The target is an archaeal glutaredoxin domain-containing protein.

Target sequence: MPEILLFTKPDCQKCDYIKERIPTGLDITYVDTSTPEGLAEAAYYEILGKNVPILVVDEQVVEGAIAIMSKLKELANGKA

Starting nanobody, numbered sequentially along the chain: EVQLVESGGGVVQPGGSLRLSCAASGFTFSTAIMYWYRQAAGIERELIASIFKGDVTDYVDSVKGRFTISRDNSENTMYLQMNSLRAEDTGLYYCAKEDTRALFLVGVALPPVYWGQGTLVTVSS

Structure prediction before any mutation:
Amino acid sequence: MPEILLFTKPDCQKCDYIKERIPTGLDITYVDTSTPEGLAEAAYYEILGKNVPILVVDEQVVEGAIAIMSKLKELANGKA
Amino acid sequence: EVQLVESGGGVVQPGGSLRLSCAASGFTFSTAIMYWYRQAAGIERELIASIFKGDVTDYVDSVKGRFTISRDNSENTMYLQMNSLRAEDTGLYYCAKEDTRALFLVGVALPPVYWGQGTLVTVSS
């Protein structure tokens, strides 16, 4: 099962949009970039300065609500 | 009742421009999440652009920098400005409105959308 990280922040419309529509059966780790721990994770994946929401799947970085939803649907259908 | 009517489609040469319109009624327009989809022959509809409250926008990579989604709340009309058109942009273009009531009924399933009837864009030399 791939590791799935969703980087978010408070007061984020696109983040809320994705959270409300996550397909069943995915094990998603939420990373809050407003926290020190979340910032450290963002630095590790070299996504500091990028706008959330950001999805990371097995080191692949996906930016933007449309692309993230498309990737989540792909993962749910494939369950690889 | 929700009604969406697309217009502005036509035939254009590669490199050309078109502006699509979506006239909307039957819901609170200014806060709705609205979409543009396109469908080429033999392919499922593809979401290409979204507009959120406060005119926050998102695009797929294939149209980013060439297409601009916008809306005029005073006219209850959403637009898609399409520049630098390519042959692969040919298709039927739909505006769509998310039905957020269905989120509560379906759980994690994709919410249904209300669709317009579509407007045809043909990019041909």

Nothing was measured at the bench: every structure and every effect on binding is a model's prediction.

## Mutant 1: V56W

The swap V56W, in the binder's CDR2, gave a far poorer predicted binder than the starting design. Val56 had rested against the target's Lys14, and with tryptophan there the model could not place the nanobody reliably. The indole was probably too bulky for this spot.

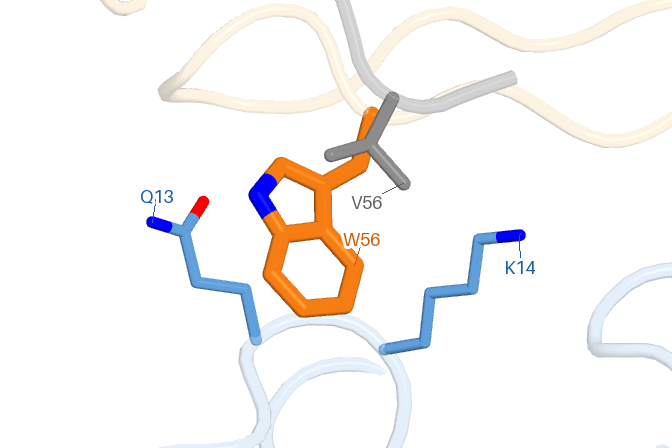
V56W beside Gln13 and Lys14, with the old side chain gray, the new one orange and target residues blue. Each close-up shows one of several predicted models, with close polar atoms joined by dashes; only those that persist from model to model count as bonds in the text.

## Mutant 2: I33L

With I33L in CDR1, the modelled interface deteriorated. Ile33 had packed against the target's Tyr17, whereas the leucine mutant had no dependable placement. The two side chains are equal in size, so the position of the branch seems to matter.

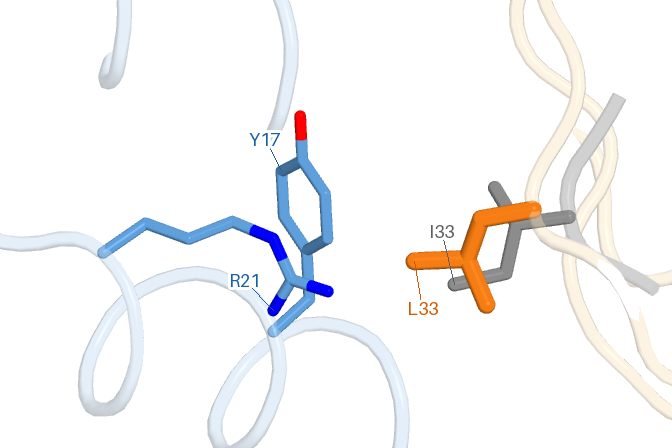
I33L with the target's Tyr17 and Arg21.

## Mutant 3: E98L

E98L, in CDR3, was predicted to bind far worse. Glu98 had formed a salt bridge with the target's Arg21. Leucine offers no charge to pair with arginine, which plausibly explains why no convincing complex emerged.

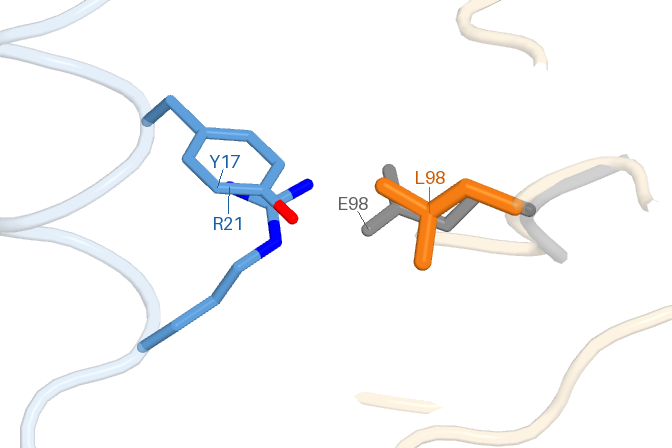
E98L laid onto the earlier pose, near the target's Tyr17 and Arg21.

## Mutant 4: V56I

V56I left predicted binding about the same, and the starting design stayed in place. Isoleucine kept the contact with the target's Lys14 and reached its Gln13, while the binder's Pro111 met target Arg21. One more carbon was tolerated, but the added contacts brought no clear benefit.

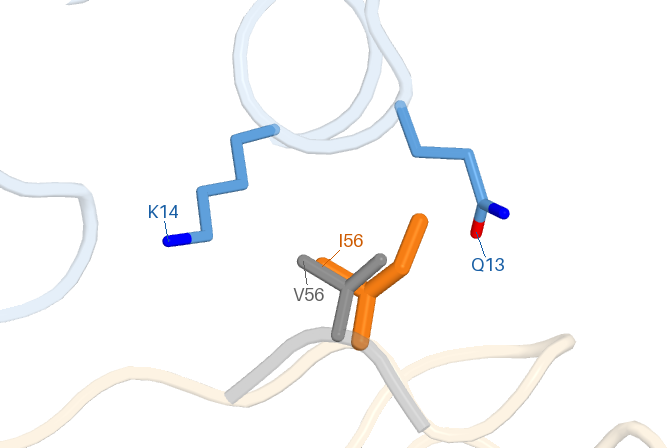
V56I next to the target's Gln13 and Lys14.

## Mutant 5: F52M

The modelled interface improved with F52M in CDR2, making this the best design so far. Methionine lay against the target's Lys14 and Tyr17, as phenylalanine had. Elsewhere in the binder, Val56 gained contact with target Gln13, Lys53 lost its backbone hydrogen bond to that residue, and Leu110 left target Lys73. A flexible chain may fit this helical surface better than a rigid ring.

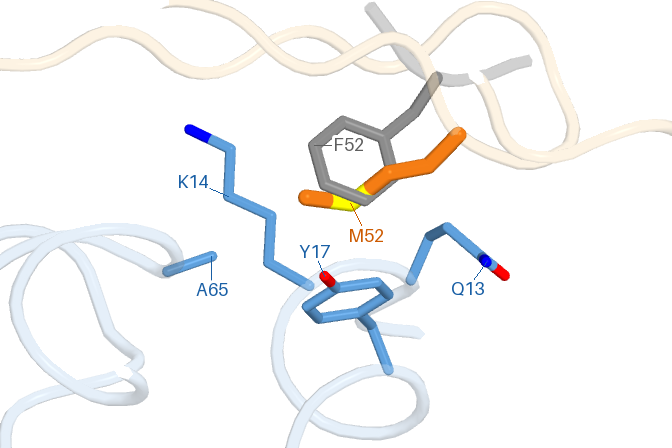
F52M among the target's Gln13, Lys14, Tyr17 and Ala65.

## Mutant 6: E98V

Added to the Met52 design, E98V made the nanobody far less likely to bind, by the model. Valine could not replace the salt bridge to the target's Arg21, and the docking became uncertain. Two different hydrophobic residues had now fared alike here, pointing to the missing carboxylate.

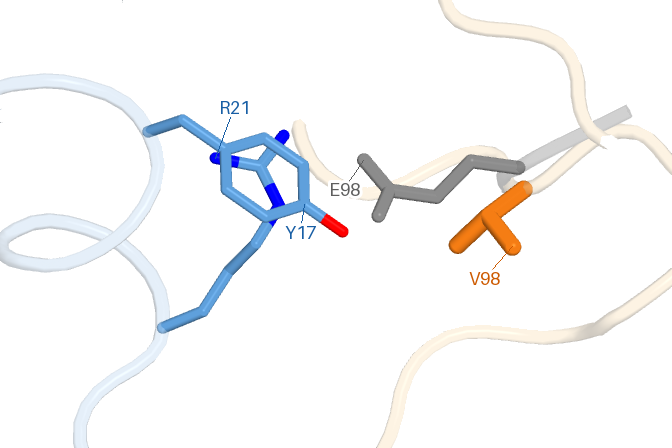
E98V superimposed on the earlier pose, with target Tyr17 and Arg21.

## Mutant 7: G107D and A109G

The CDR3 pair G107D and A109G yielded a poorer predicted binder. Gly107 had only grazed the target's Pro23 and Thr24; aspartate packed against that threonine and hydrogen-bonded to it, backbone included. Binder position 109 made no lasting contact either way. The contacts do not explain the decline, and neither swap can be blamed alone.

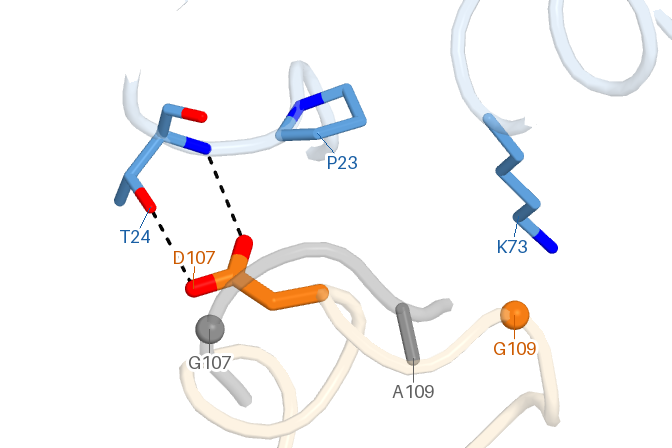
G107D and A109G with the target's Pro23, Thr24 and Lys73.

## Mutant 8: S50Y

The modelled interface deteriorated sharply with S50Y in CDR2. Ser50 had touched the target's Ile66, and tyrosine reached its Tyr17 and Ala65 as well. Other contacts appeared too, but the binder's Val56 left target Gln13, and its Asp58 lost both packing and the salt bridge with target Lys14. The large ring probably gained its contacts at the expense of a more valuable charge pair.

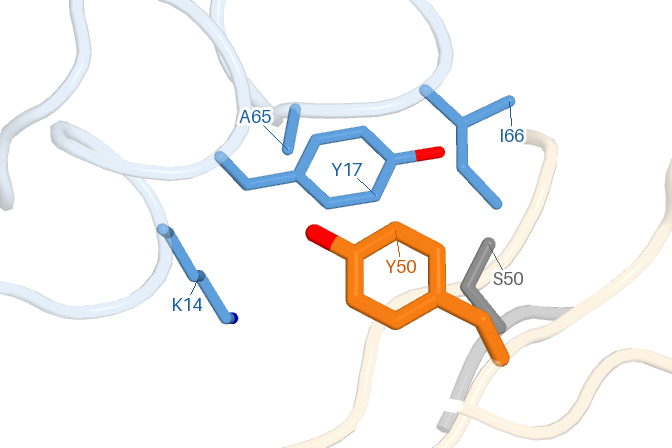
S50Y amid the target's Lys14, Tyr17, Ala65 and Ile66.

## Mutant 9: M52I and G107D

Together, M52I and G107D were predicted to bind about as well as the best design so far, and were not adopted. Ile52 added the target's Gln13 to methionine's partners, Lys14 and Tyr17, while Asp107 again hydrogen-bonded to target Thr24. Both swaps could have been neutral, or their effects could have cancelled.

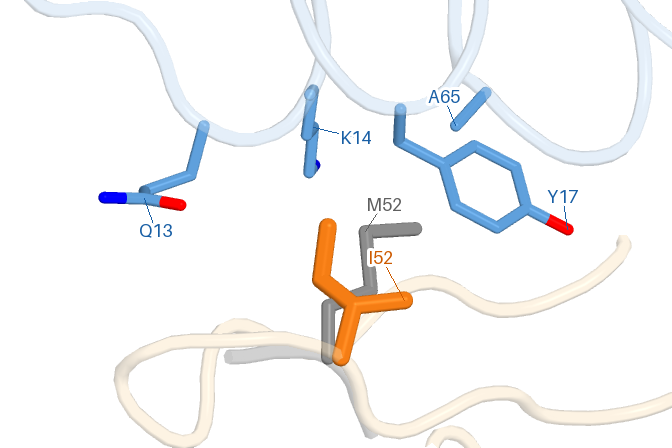
M52I with the target's Gln13, Lys14, Tyr17 and Ala65.

## Mutant 10: M52D and D58G

Combining M52D and D58G in CDR2 produced a far poorer predicted binder, with no trustworthy orientation. Asp58 had tied two parts of the target together, pairing with Lys14 and hydrogen-bonding to the backbone of Ala65 and Ile66. Glycine removed that side chain, while Asp52 put a charge where methionine had packed against target Tyr17. Either change could have been costly.

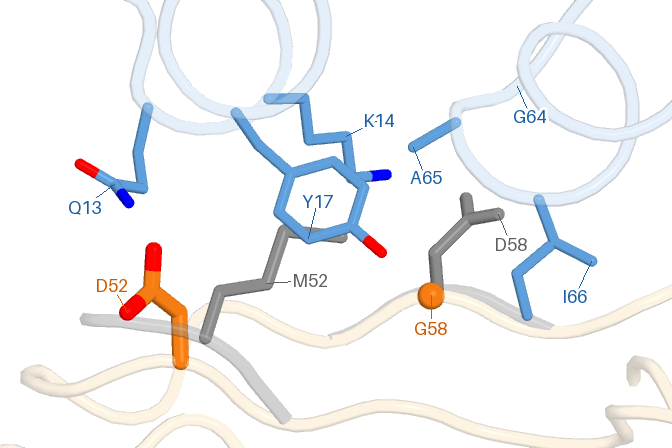
M52D and D58G laid onto the earlier pose, with target Gln13, Lys14, Tyr17 and Gly64 to Ile66.

## Mutant 11: S50E

S50E made little difference to predicted binding, so serine stayed. Glutamate preserved the contact with the target's Ile66 and added packing and a hydrogen bond to its Tyr17. The cost of partly burying a charge may have offset that gain.

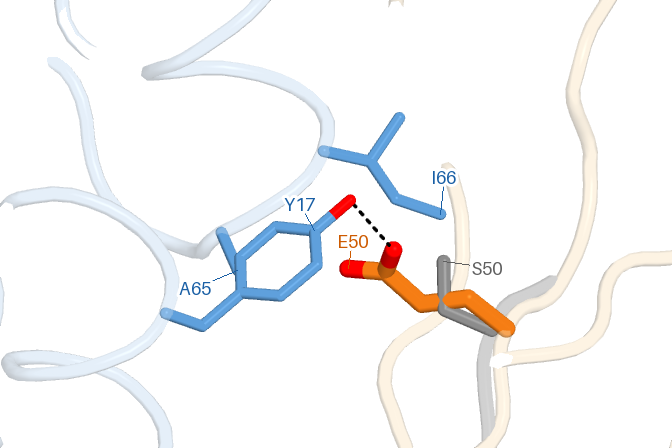
S50E near the target's Tyr17, Ala65 and Ile66.

## Mutant 12: K53L and D58Y

The CDR2 mutant carrying K53L and D58Y was far less likely to bind, by the model, which could not settle on a complex. Lys53 had merely brushed the target's Gln13, so losing the salt bridge and hydrogen bonds of the binder's Asp58 was the likelier cause, though the swaps were not separated here.

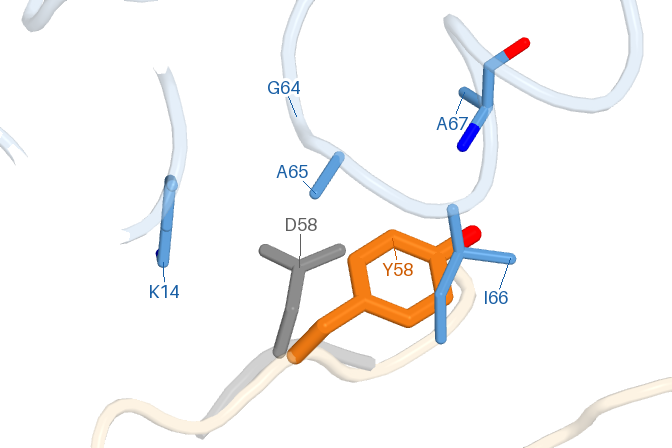
D58Y overlaid on the earlier pose, with target Lys14 and Gly64 to Ala67.

## Mutant 13: D58F

D58F alone was predicted to bind far worse. Phenylalanine can neither pair with the target's Lys14 nor reproduce aspartate's hydrogen bonds to the target backbone, and the placement was again unreliable. Replacing Asp58 was thus enough to undo the modelled interface.

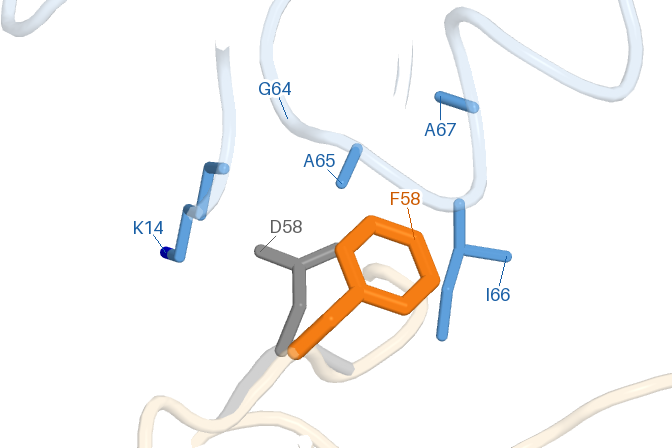
D58F set onto the earlier pose, beside target Lys14 and Gly64 to Ala67.

## Mutant 14: V108D

With V108D in CDR3, the nanobody became a poorer predicted binder. Val108 had made glancing contact with the target's Lys73 and Asn77. Aspartate held on to neither, so a nearby lysine did not guarantee a salt bridge. Such faint contacts explain little of the decline.

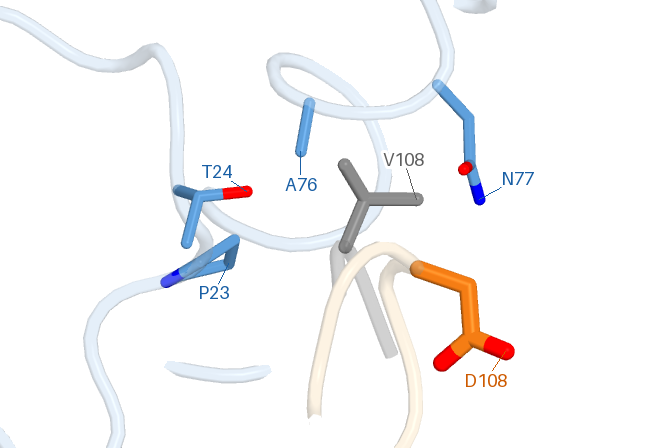
V108D with the target's Pro23, Thr24, Ala76 and Asn77.

## Mutant 15: Y35T

Y35T in CDR1 made the modelled interface deteriorate severely. The binder's Tyr35 had both packed against and hydrogen-bonded to the target's Tyr17; without it, no well-defined complex was found. Threonine also has a hydroxyl, but is presumably too short to deliver it.

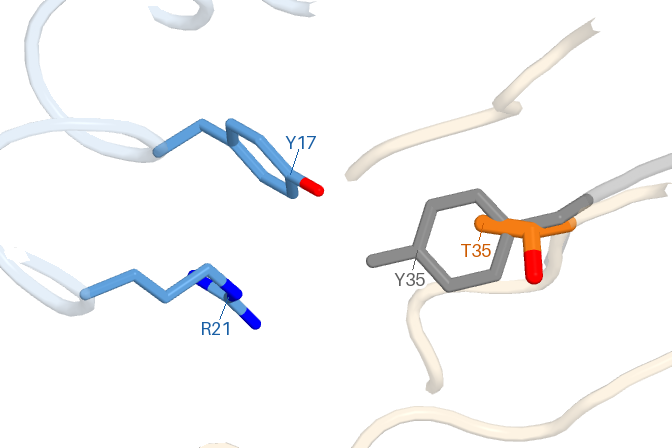
Y35T near the target's Tyr17 and Arg21.

## Mutant 16: V108Q and A109G

V108Q with A109G was predicted to bind better, and both joined Met52 in the best design so far. Gln108 skimmed the target's Pro23 and Asn77, where valine had skimmed Lys73 and Asn77. Gly109, unlike alanine, lightly touched target Arg21, Pro23 and Met69. These marginal contacts hardly account for the gain; the pair may have helped CDR3 adopt a more suitable shape.

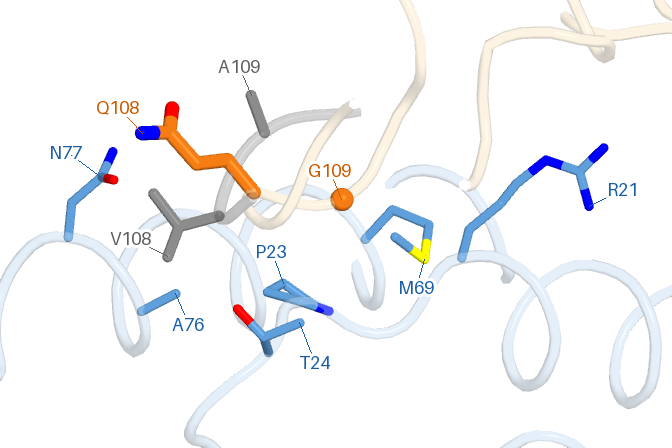
V108Q and A109G with target Arg21, Pro23, Met69 and Asn77.

## Mutant 17: M52I

On this new background, M52I improved the modelled interface and was carried forward. Isoleucine kept the target's Lys14 and Tyr17 and added Gln13, while the binder's Lys53 and Leu110 gained packing against target Gln13 and Arg21, respectively. A compact, branched chain seems to suit this surface. G107D may have masked the benefit earlier, although CDR3 also differed at positions 108 and 109.

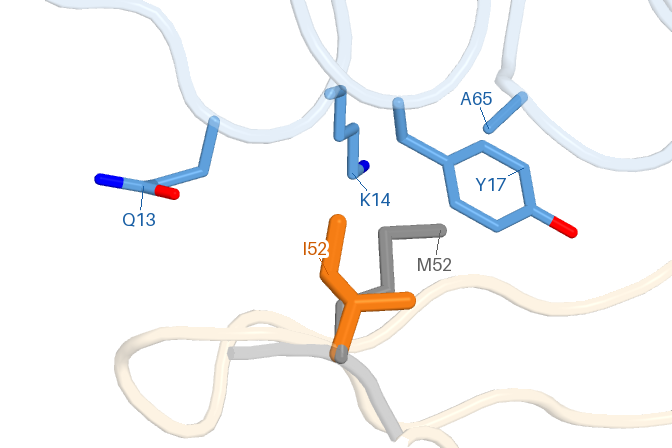
M52I among target residues Gln13, Lys14, Tyr17 and Ala65.

## Mutant 18: V56H

V56H left the nanobody far less likely to bind, by the model. Valine had packed against the target's Gln13 and Lys14, but histidine found no steady partner and the binder shifted. Its Ser50, Ile52 and Asp58 lost packing with target Ile66, Gln13 and Lys14, respectively. As with tryptophan, a ring appeared not to fit.

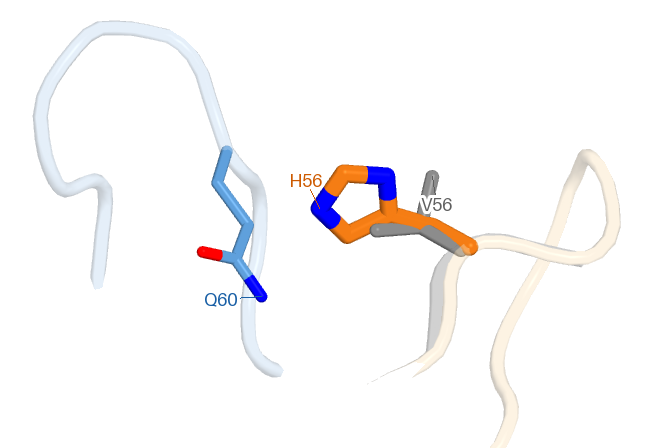
V56H with the old binder laid onto the new pose, showing target Gln60.

## Mutant 19: T100S

T100S in CDR3 gave a poorer predicted binder and was not kept. Serine lost threonine's slight contact with the target's Arg21, and the binder's Leu110 came away from target Arg21 and Met69. Threonine's methyl group may help hold the loop in position.

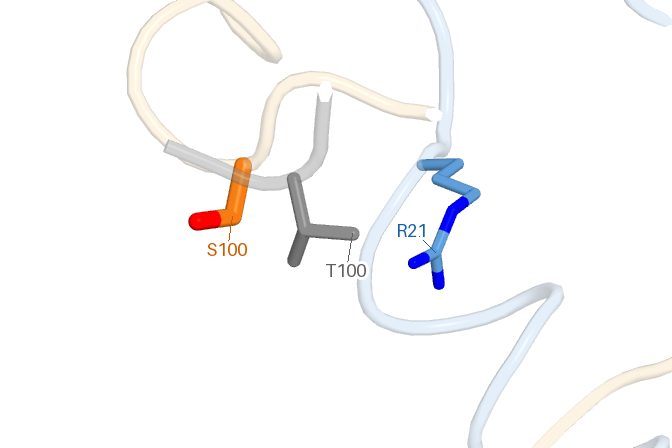
T100S beside the target's Arg21.

## What the target wants

The best design overall was mutant 17, a far better predicted binder than the start, with a confidently modelled interface. Its net swaps were F52I, V108Q and A109G.

Final sequence: EVQLVESGGGVVQPGGSLRLSCAASGFTFSTAIMYWYRQAAGIERELIASIIKGDVTDYVDSVKGRFTISRDNSENTMYLQMNSLRAEDTGLYYCAKEDTRALFLVGQGLPPVYWGQGTLVTVSS

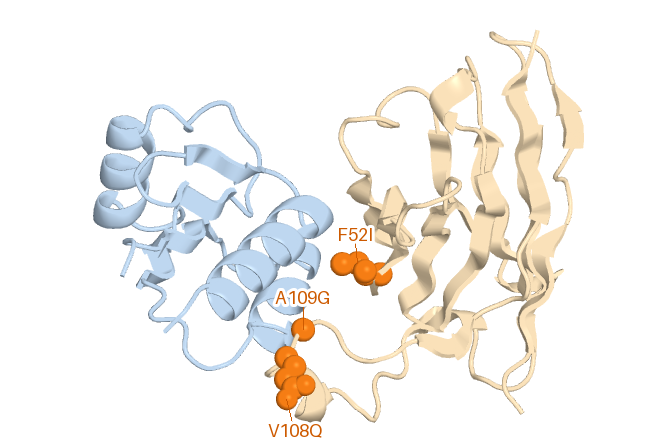
The final complex, with the target pale blue, the binder pale orange and side chains that differ from the start as orange spheres.

The predictions favor a binder with two acidic anchors: Asp58, for the target's Lys14 and the backbone of Ala65 and Ile66, and Glu98, for its Arg21. Around target Tyr17, they favor keeping the binder's Ile33 and hydrogen-bonding Tyr35. Against target Gln13 and Lys14, they prefer branched aliphatic side chains, with isoleucine at binder position 52 and valine or isoleucine at 56. Serine suffices at 50, beside target Ile66. In CDR3, they favor Thr100 and the pair Gln108 and Gly109, perhaps for loop shape.

By the model, the things to avoid are hydrophobic replacements for either acid, rings at binder positions 50 and 56, and aspartate at 108. Extra contacts alone did not ensure better predicted binding, least of all when an existing salt bridge was lost along the way.